Interviewer: The target is cytochrome C2 from Pseudomonadota: MSIQRIQPNSRLSRALVYDGRVYVTGQVARNRVQDVFAQTTEVLGLIDELLEESGSDKNHILFAQIWLRNIEADFAQMNAAWEAWIEDGHVPARATVEAKLAAPDILVEIAVTAATVKE

The starting antibody Fv, numbered sequentially along each chain, is: VH: QVQLVQSGAEVKKPGSSVKVSCKASGGTFGSRRINWVRQAPGQGLEWMGGILPISGTANYAQKFQGRVTITADKSTSTAYMELSSLRSEDTAVYYCARRLPQIPKDGGRTTVWGQGTTVTVSS VL: QSVLTQPPSASGTPGQRVTISCSGSSSIMLSNYINWYQQLPGTAPKLLIYDDDKRASGVPDRFSGSKSGTSASLAISGLQSEDEADYYCAARDLALRVWVFGGGIKLTVL

The two are predicted to dock like this:
Amino acid sequence: MSIQRIQPNSRLSRALVYDGRVYVTGQVARNRVQDVFAQTTEVLGLIDELLEESGSDKNHILFAQIWLRNIEADFAQMNAAWEAWIEDGHVPARATVEAKLAAPDILVEIAVTAATVKE
Amino acid sequence: QVQLVQSGAEVKKPGSSVKVSCKASGGTFGSRRINWVRQAPGQGLEWMGGILPISGTANYAQKFQGRVTITADKSTSTAYMELSSLRSEDTAVYYCARRLPQIPKDGGRTTVWGQGTTVTVSS
Amino acid sequence: QSVLTQPPSASGTPGQRVTISCSGSSSIMLSNYINWYQQLPGTAPKLLIYDDDKRASGVPDRFSGSKSGTSASLAISGLQSEDEADYYCAARDLALRVWVFGGGIKLTVL
Repeated sequence: MSIQRIQPNSRLSRALVYDGRVYVTGQVARNRVQDVFAQTTEVLGLIDELLEESGSDKNHILFAQIWLRNIEADFAQMNAAWEAWIEDGHVPARATVEAKLAAPDILVEIAVTAATVKE
Repeated sequence: QVQLVQSGAEVKKPGSSVKVSCKASGGTFGSRRINWVRQAPGQGLEWMGGILPISGTANYAQKFQGRVTITADKSTSTAYMELSSLRSEDTAVYYCARRLPQIPKDGGRTTVWGQGTTVTVSS
Repeated sequence: QSVLTQPPSASGTPGQRVTISCSGSSSIMLSNYINWYQQLPGTAPKLLIYDDDKRASGVPDRFSGSKSGTSASLAISGLQSEDEADYYCAARDLALRVWVFGGGIKLTVL
């Protein structure tokens, strides 16, 4: 059983597939002039793309770790984007905490673990 | 070497429907989205919708919402696009396409397109 | 309502370098990767460039892509007669979960 590495570079792989599991590196928005709702929407789209490339989808997410730069200010709008994205009956386990992210204009970062789909 | 082979050309009357097939071979079927794109004569490319076959989840361009249905049959590795209430403006070549996974040893990513299916809607 | 805009045509002579442009709103261009497709007459499109600047499998290095601000470019160096085709920019809009194509540009090789 081998590790598949999705979009590797010298520092990390954007996703890994091993033993029926997908590990997606924490995603941040590229367009950072946007508010947290729009940054979250972009991040979730990046996760969709990586899950598809890894033989999974958002309905097979097992766990999502969410980091917010300012949880008091941004929790509600991040959740609005999340709830618009999540499909009924496929809600993953989730943790949301505050963190000083890698740059001041990064408002949200999300990492997920998912199960691969049979094929 | 992944291939997408589409069903043959069709001539349809206004108000009817058409169902175009797209059979995938040479790779995994279920875990990659299949997209449908059309091109009217002398016009550009227009995305209609797509499906992730393993989940059966489809999404559609707003323009086609309510008229298009995209499905997949995993047992035959075939995706289908059905367009109803046909009009003369629906005369086009209909393509299926899917993105292949990026494999570091194989170099870059690619997208595979079917050969196209001409649908002519004539009164 | 995502829109990608391309000029309708361009031309060049063999051996020349040509640049083909694509523009859009800040929301589509800053949040999304731009892909480029070549379509030869009577054939299905073929992926040339993905994720702004990465060449697809089998594409020669005389094709290159770039993006700066709200503008993306496909450059073709050492222009050849077989490069005469339609060229489309495209984006997979992450927010709307749709695939958006520019109107296409007809490149003529003189």

All structures and binding effects here are computed, with none tested by experiment.

Is predicted binding better after VL R92K, or not?

Designer: Not better; about the same. Arginine forms salt bridges with target E49 and E52, while lysine keeps only the E49 bridge and rests against that residue. One bridge seems sufficient, but the starting design stays.

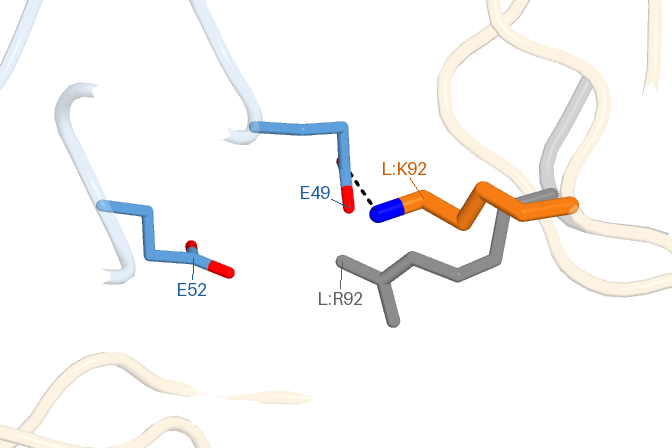
VL R92K beside target E49 and E52, with the old side chain gray, the new one orange and target residues blue. The close-ups each come from a single predicted structure, whose polar contacts are dashed; the description keeps to bonds found in a majority of the models.

Interviewer: Suppose VL S31N and Y33W are introduced. What happens to binding?

Designer: It probably weakens greatly, so both are dropped. VL S31 hydrogen-bonds to target R30, N31 and E42, and VL Y33 lies against R30. The variant has no reliable modelled pose. Larger side chains may crowd this patch, though neither mutation is isolated.

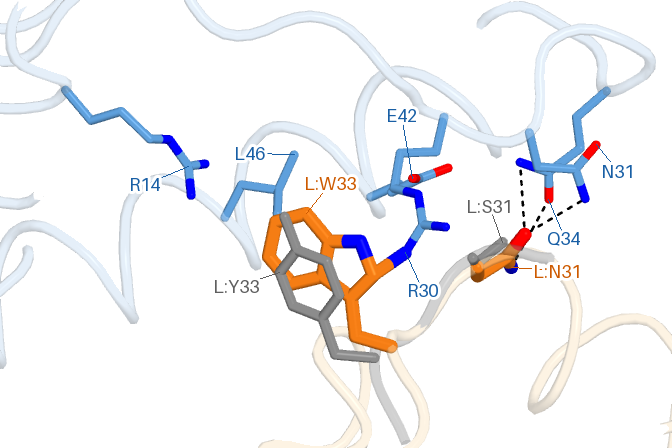
VL S31N and Y33W near target R30, N31 and E42.

Interviewer: For VH I54L with VL Y33F, which way does binding move?

Designer: Neither way, by prediction, and neither mutation is kept. Leucine preserves the contact with target V117, and phenylalanine the one with R30, although VL S31 stops packing against target E42. The tyrosine hydroxyl appears dispensable.

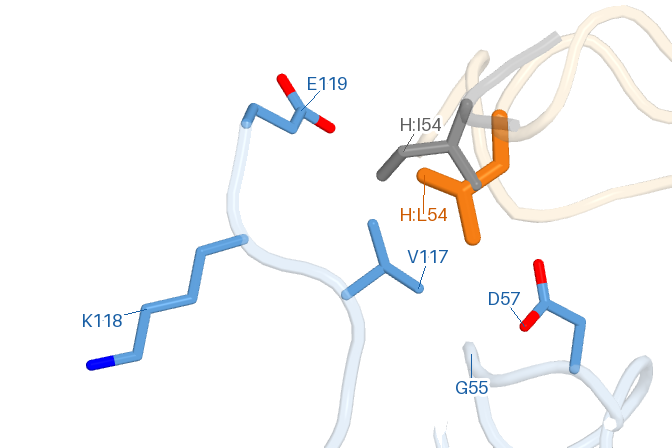
VH I54L near target G55, D57 and V117.

Interviewer: Explain what VH R109K does to binding.

Designer: It leaves predicted binding about unchanged. The salt bridge to target E53 disappears, and lysine only grazes Q7. VH R32 also loses its hydrogen bond to target E53, and VH R99 its bridge to E49. The contacts don't explain why this costs so little.

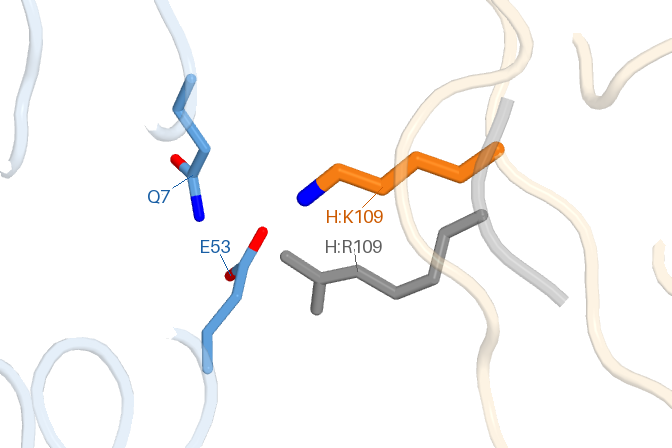
VH R109K with target Q7 and E53.

Interviewer: Does VH R109H retain less affinity than the best design so far?

Designer: No, it is expected to retain about the same. Histidine merely brushes target Q7 and E53, and both salt bridges vanish again, suggesting they are not essential. The starting design stands.

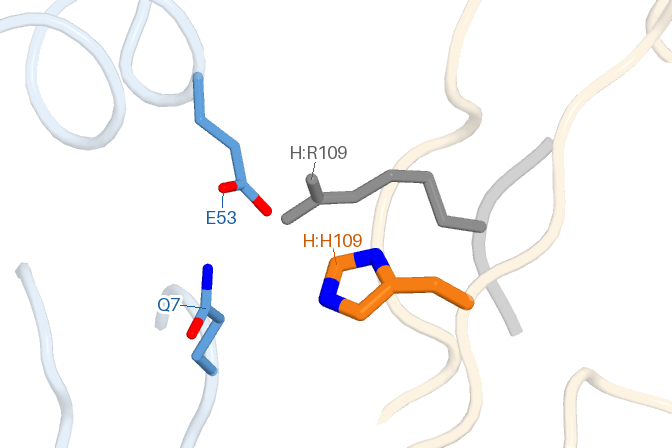
VH R109H with target Q7 and E53.

Interviewer: Is binding better after VH S31F?

Designer: No, it is modelled as essentially unchanged, so serine stays. Both side chains sit against target G55, which may offer a ring little extra surface. VH L52 gains contact with target E52, while VH R99 loses its E49 bridge.

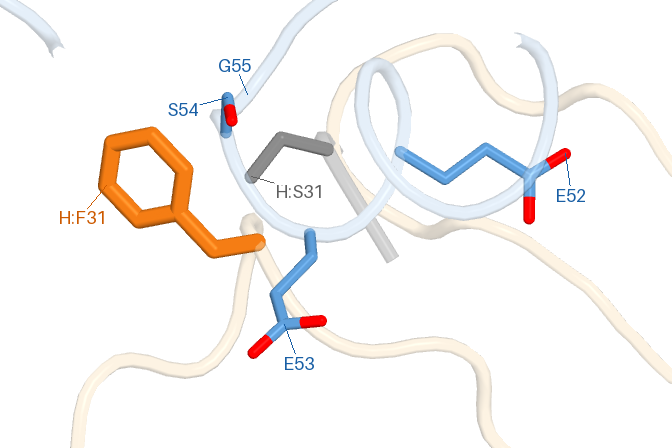
VH S31F beside target E52 through G55.

Interviewer: Suppose VH P104E goes in. What happens?

Designer: Predicted binding improves, making this the best design so far. The proline in CDR-H3 has no steady contact, and glutamate hardly reaches target P8. However, VH P101 now meets target E53, and VH Q102 packs and pairs backbones with Q7, while VL S31 loses its packing against E42. Removing proline may let the loop settle against the target.

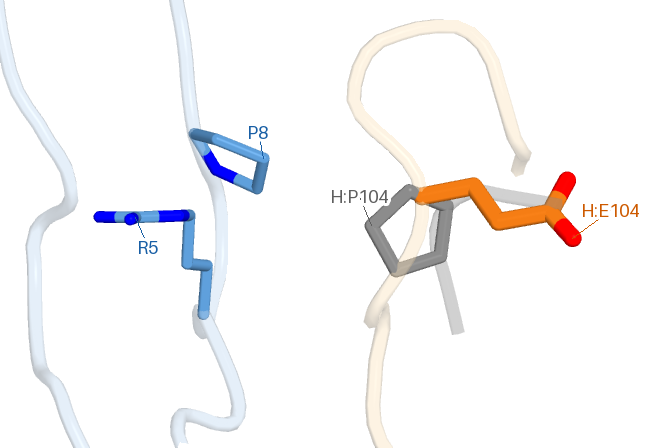
VH P104E near target R5 and P8.

Interviewer: In which direction does VH I54N shift binding?

Designer: No shift is predicted, so isoleucine stays. Asparagine also rests on target V117, and VH L52 picks up contact with E52. A hydrophobic side chain seems optional here.

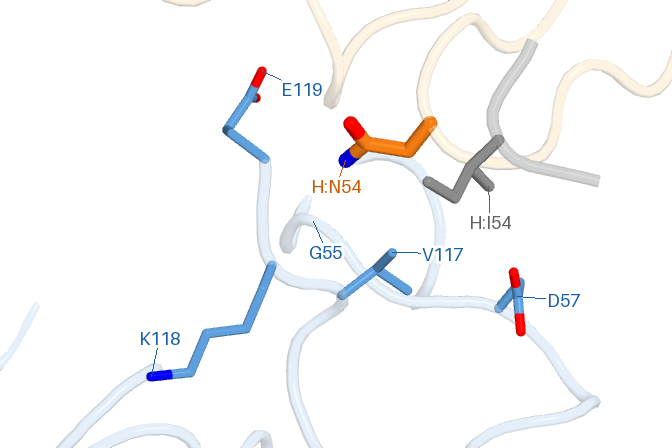
VH I54N near target G55, D57 and V117.

Interviewer: What do VH L52D and T111M do together?

Designer: They enhance computed binding, and both are carried forward, though the contacts don't explain it. Leucine scarcely touches target D57, and aspartate puts a like charge near it. VH position 111 has no steady contact either way. VH R99 gains a hydrogen bond to target E49's backbone, but VH R33 and R109 lose their bridges to E52 and E53, and VH P101 leaves E53. Neither mutation can take sole credit.

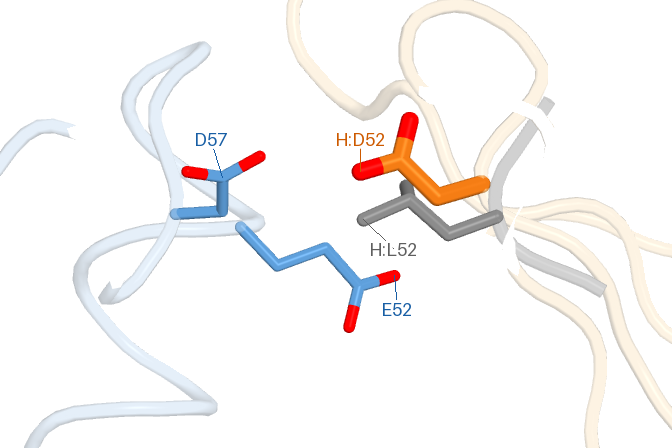
VH L52D with target E52 and D57.

Interviewer: Does VH I54T hold less affinity than that design?

Designer: No, predicted affinity is similar, and it isn't adopted. Threonine contacts target V117 just as isoleucine, leucine and asparagine do, pointing to a tolerant position.

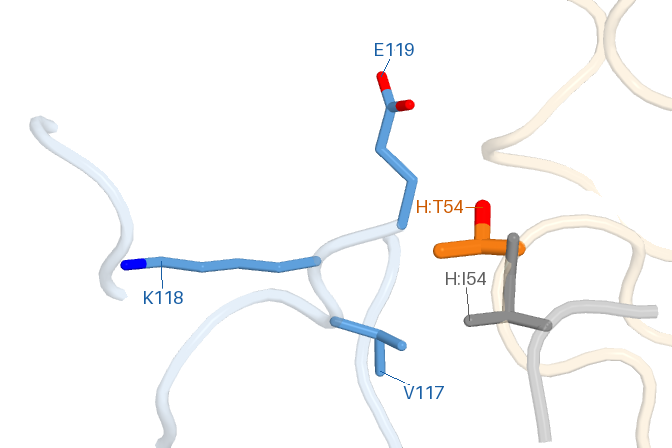
VH I54T beside target V117, K118 and E119.

Interviewer: Is binding better after VH G30R and K105E, or not?

Designer: Not better; the prediction is level, and neither is kept. Arginine skims target G55 and T116, where glycine has no steady contact. Lysine lies along target P8, N9 and S10; glutamate keeps the first two and hydrogen-bonds to S10's backbone, so charge may matter little there. VL Y33 gains a hydrogen bond to target R30, while VL R92 loses packing against E49.

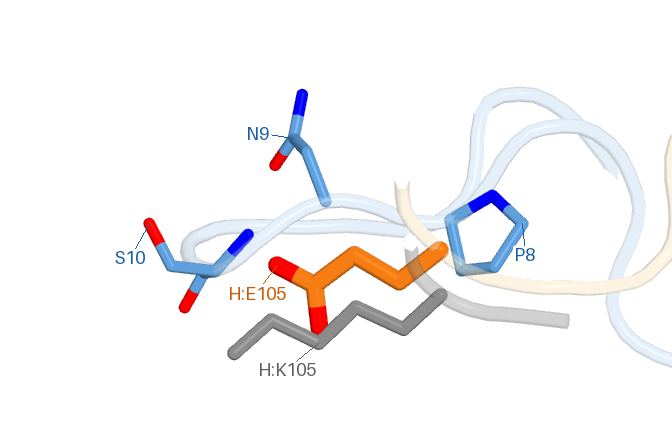
VH K105E with target P8, N9 and S10.

Interviewer: Suppose VL S31N and L94P are introduced. What follows?

Designer: Binding is expected to weaken sharply, and both are discarded. Serine hydrogen-bonds to target N31, and leucine covers helix residues G45, L46 and E49; the variant yields no dependable pose. Proline could remove that packing or distort CDR-L3. Yet both variants containing VL S31N fare badly, so asparagine is also suspect.

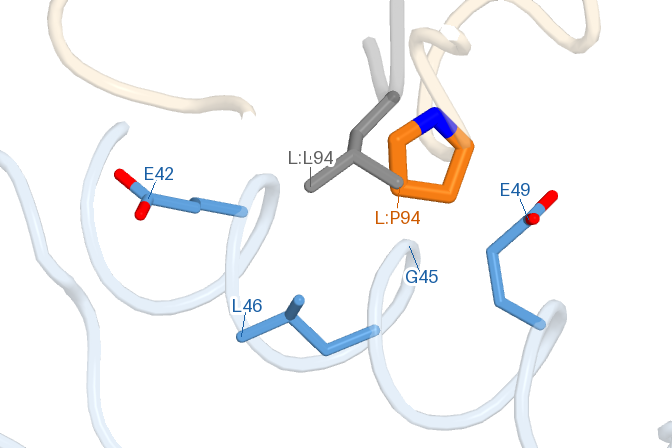
VL L94P, laid onto the earlier design's pose, near target G45, L46 and E49.

Interviewer: For VH K105E with VL L30G, which way does binding go?

Designer: Downward: modelled binding deteriorates, and neither is kept. Glutamate again trades packing against target S10 for a hydrogen bond to its backbone. Leucine leans on target N31, whereas glycine only grazes R30 and N31. Since VH K105E is tolerated alongside G30R, losing leucine is the likelier cause, though unproven.

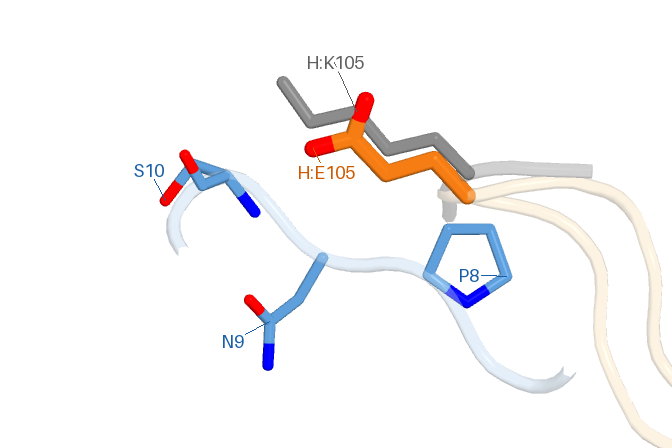
VH K105E beside target P8, N9 and S10.

Interviewer: Explain what the reversions VH E104P and M111T do.

Designer: They impair predicted binding, so glutamate and methionine stay. Directly, only the faint touch on target P8 is lost. But VH Q102 loses hydrogen bonds to target Q7 and E53, and VH I103 leaves Q4, while VH R32 and R99 gain contacts with E52. This fits proline constraining the loop, although threonine may contribute.

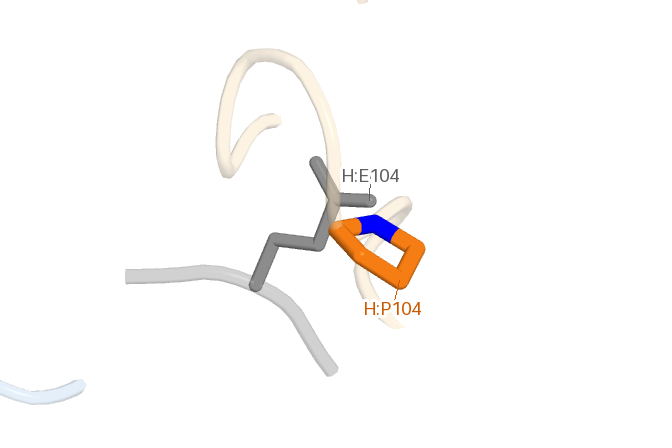
VH E104P, with the old binder laid onto the new pose and no target residue close enough to draw.

Interviewer: Does VH P53L with VL R92K retain less affinity than the best design so far?

Designer: No, it is predicted to hold more, and both are kept. Neither residue at VH position 53 makes steady contact, and lysine again bridges target E49 but not E52. VH S31 and R99 gain contacts with target E52, and VH P101 with I6. VH R99 and Q102 lose hydrogen bonds to target E49 and E53, and VH I103 leaves Q4. VL R92K alone is neutral in the starting design, hinting that VH P53L helps indirectly, but the background differs.

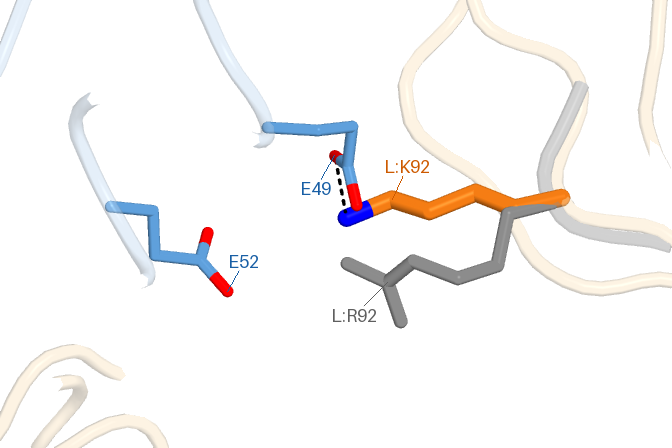
VL R92K with target E49 and E52.

Interviewer: Which design is best overall?

Designer: The one carrying VH L52D, P53L, P104E and T111M with VL R92K, predicted to bind far better than the start: VH: QVQLVQSGAEVKKPGSSVKVSCKASGGTFGSRRINWVRQAPGQGLEWMGGIDLISGTANYAQKFQGRVTITADKSTSTAYMELSSLRSEDTAVYYCARRLPQIEKDGGRTMVWGQGTTVTVSS VL: QSVLTQPPSASGTPGQRVTISCSGSSSIMLSNYINWYQQLPGTAPKLLIYDDDKRASGVPDRFSGSKSGTSASLAISGLQSEDEADYYCAAKDLALRVWVFGGGIKLTVL

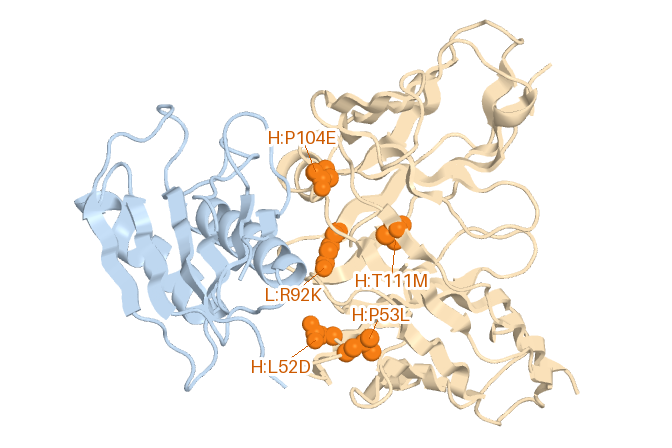
The final complex, with the target pale blue, the binder pale orange and side chains differing from the start as orange spheres.

Interviewer: What does this target want from a binder?

Designer: The predictions favor positive side chains facing the target's acidic helix: VH R99 at E49 and E52, VL K92 at E49, and VL R97 at D48 and E52. VH R109 bridges target E53 but appears replaceable. They also favor hydrophobic VL L94 against that helix, VL L30 and a small, polar VL S31 at target N31, and tyrosine or phenylalanine at VL position 33 against target R30, which also pairs with VL D52.

CDR-H3 seems to do best with VH Q102 pairing backbones with target Q7, while VH position 54 accepts varied side chains. Avoid proline at VH 104 and perhaps VH 53. On the evidence of paired mutations only, also avoid VL S31N, Y33W, L94P and L30G.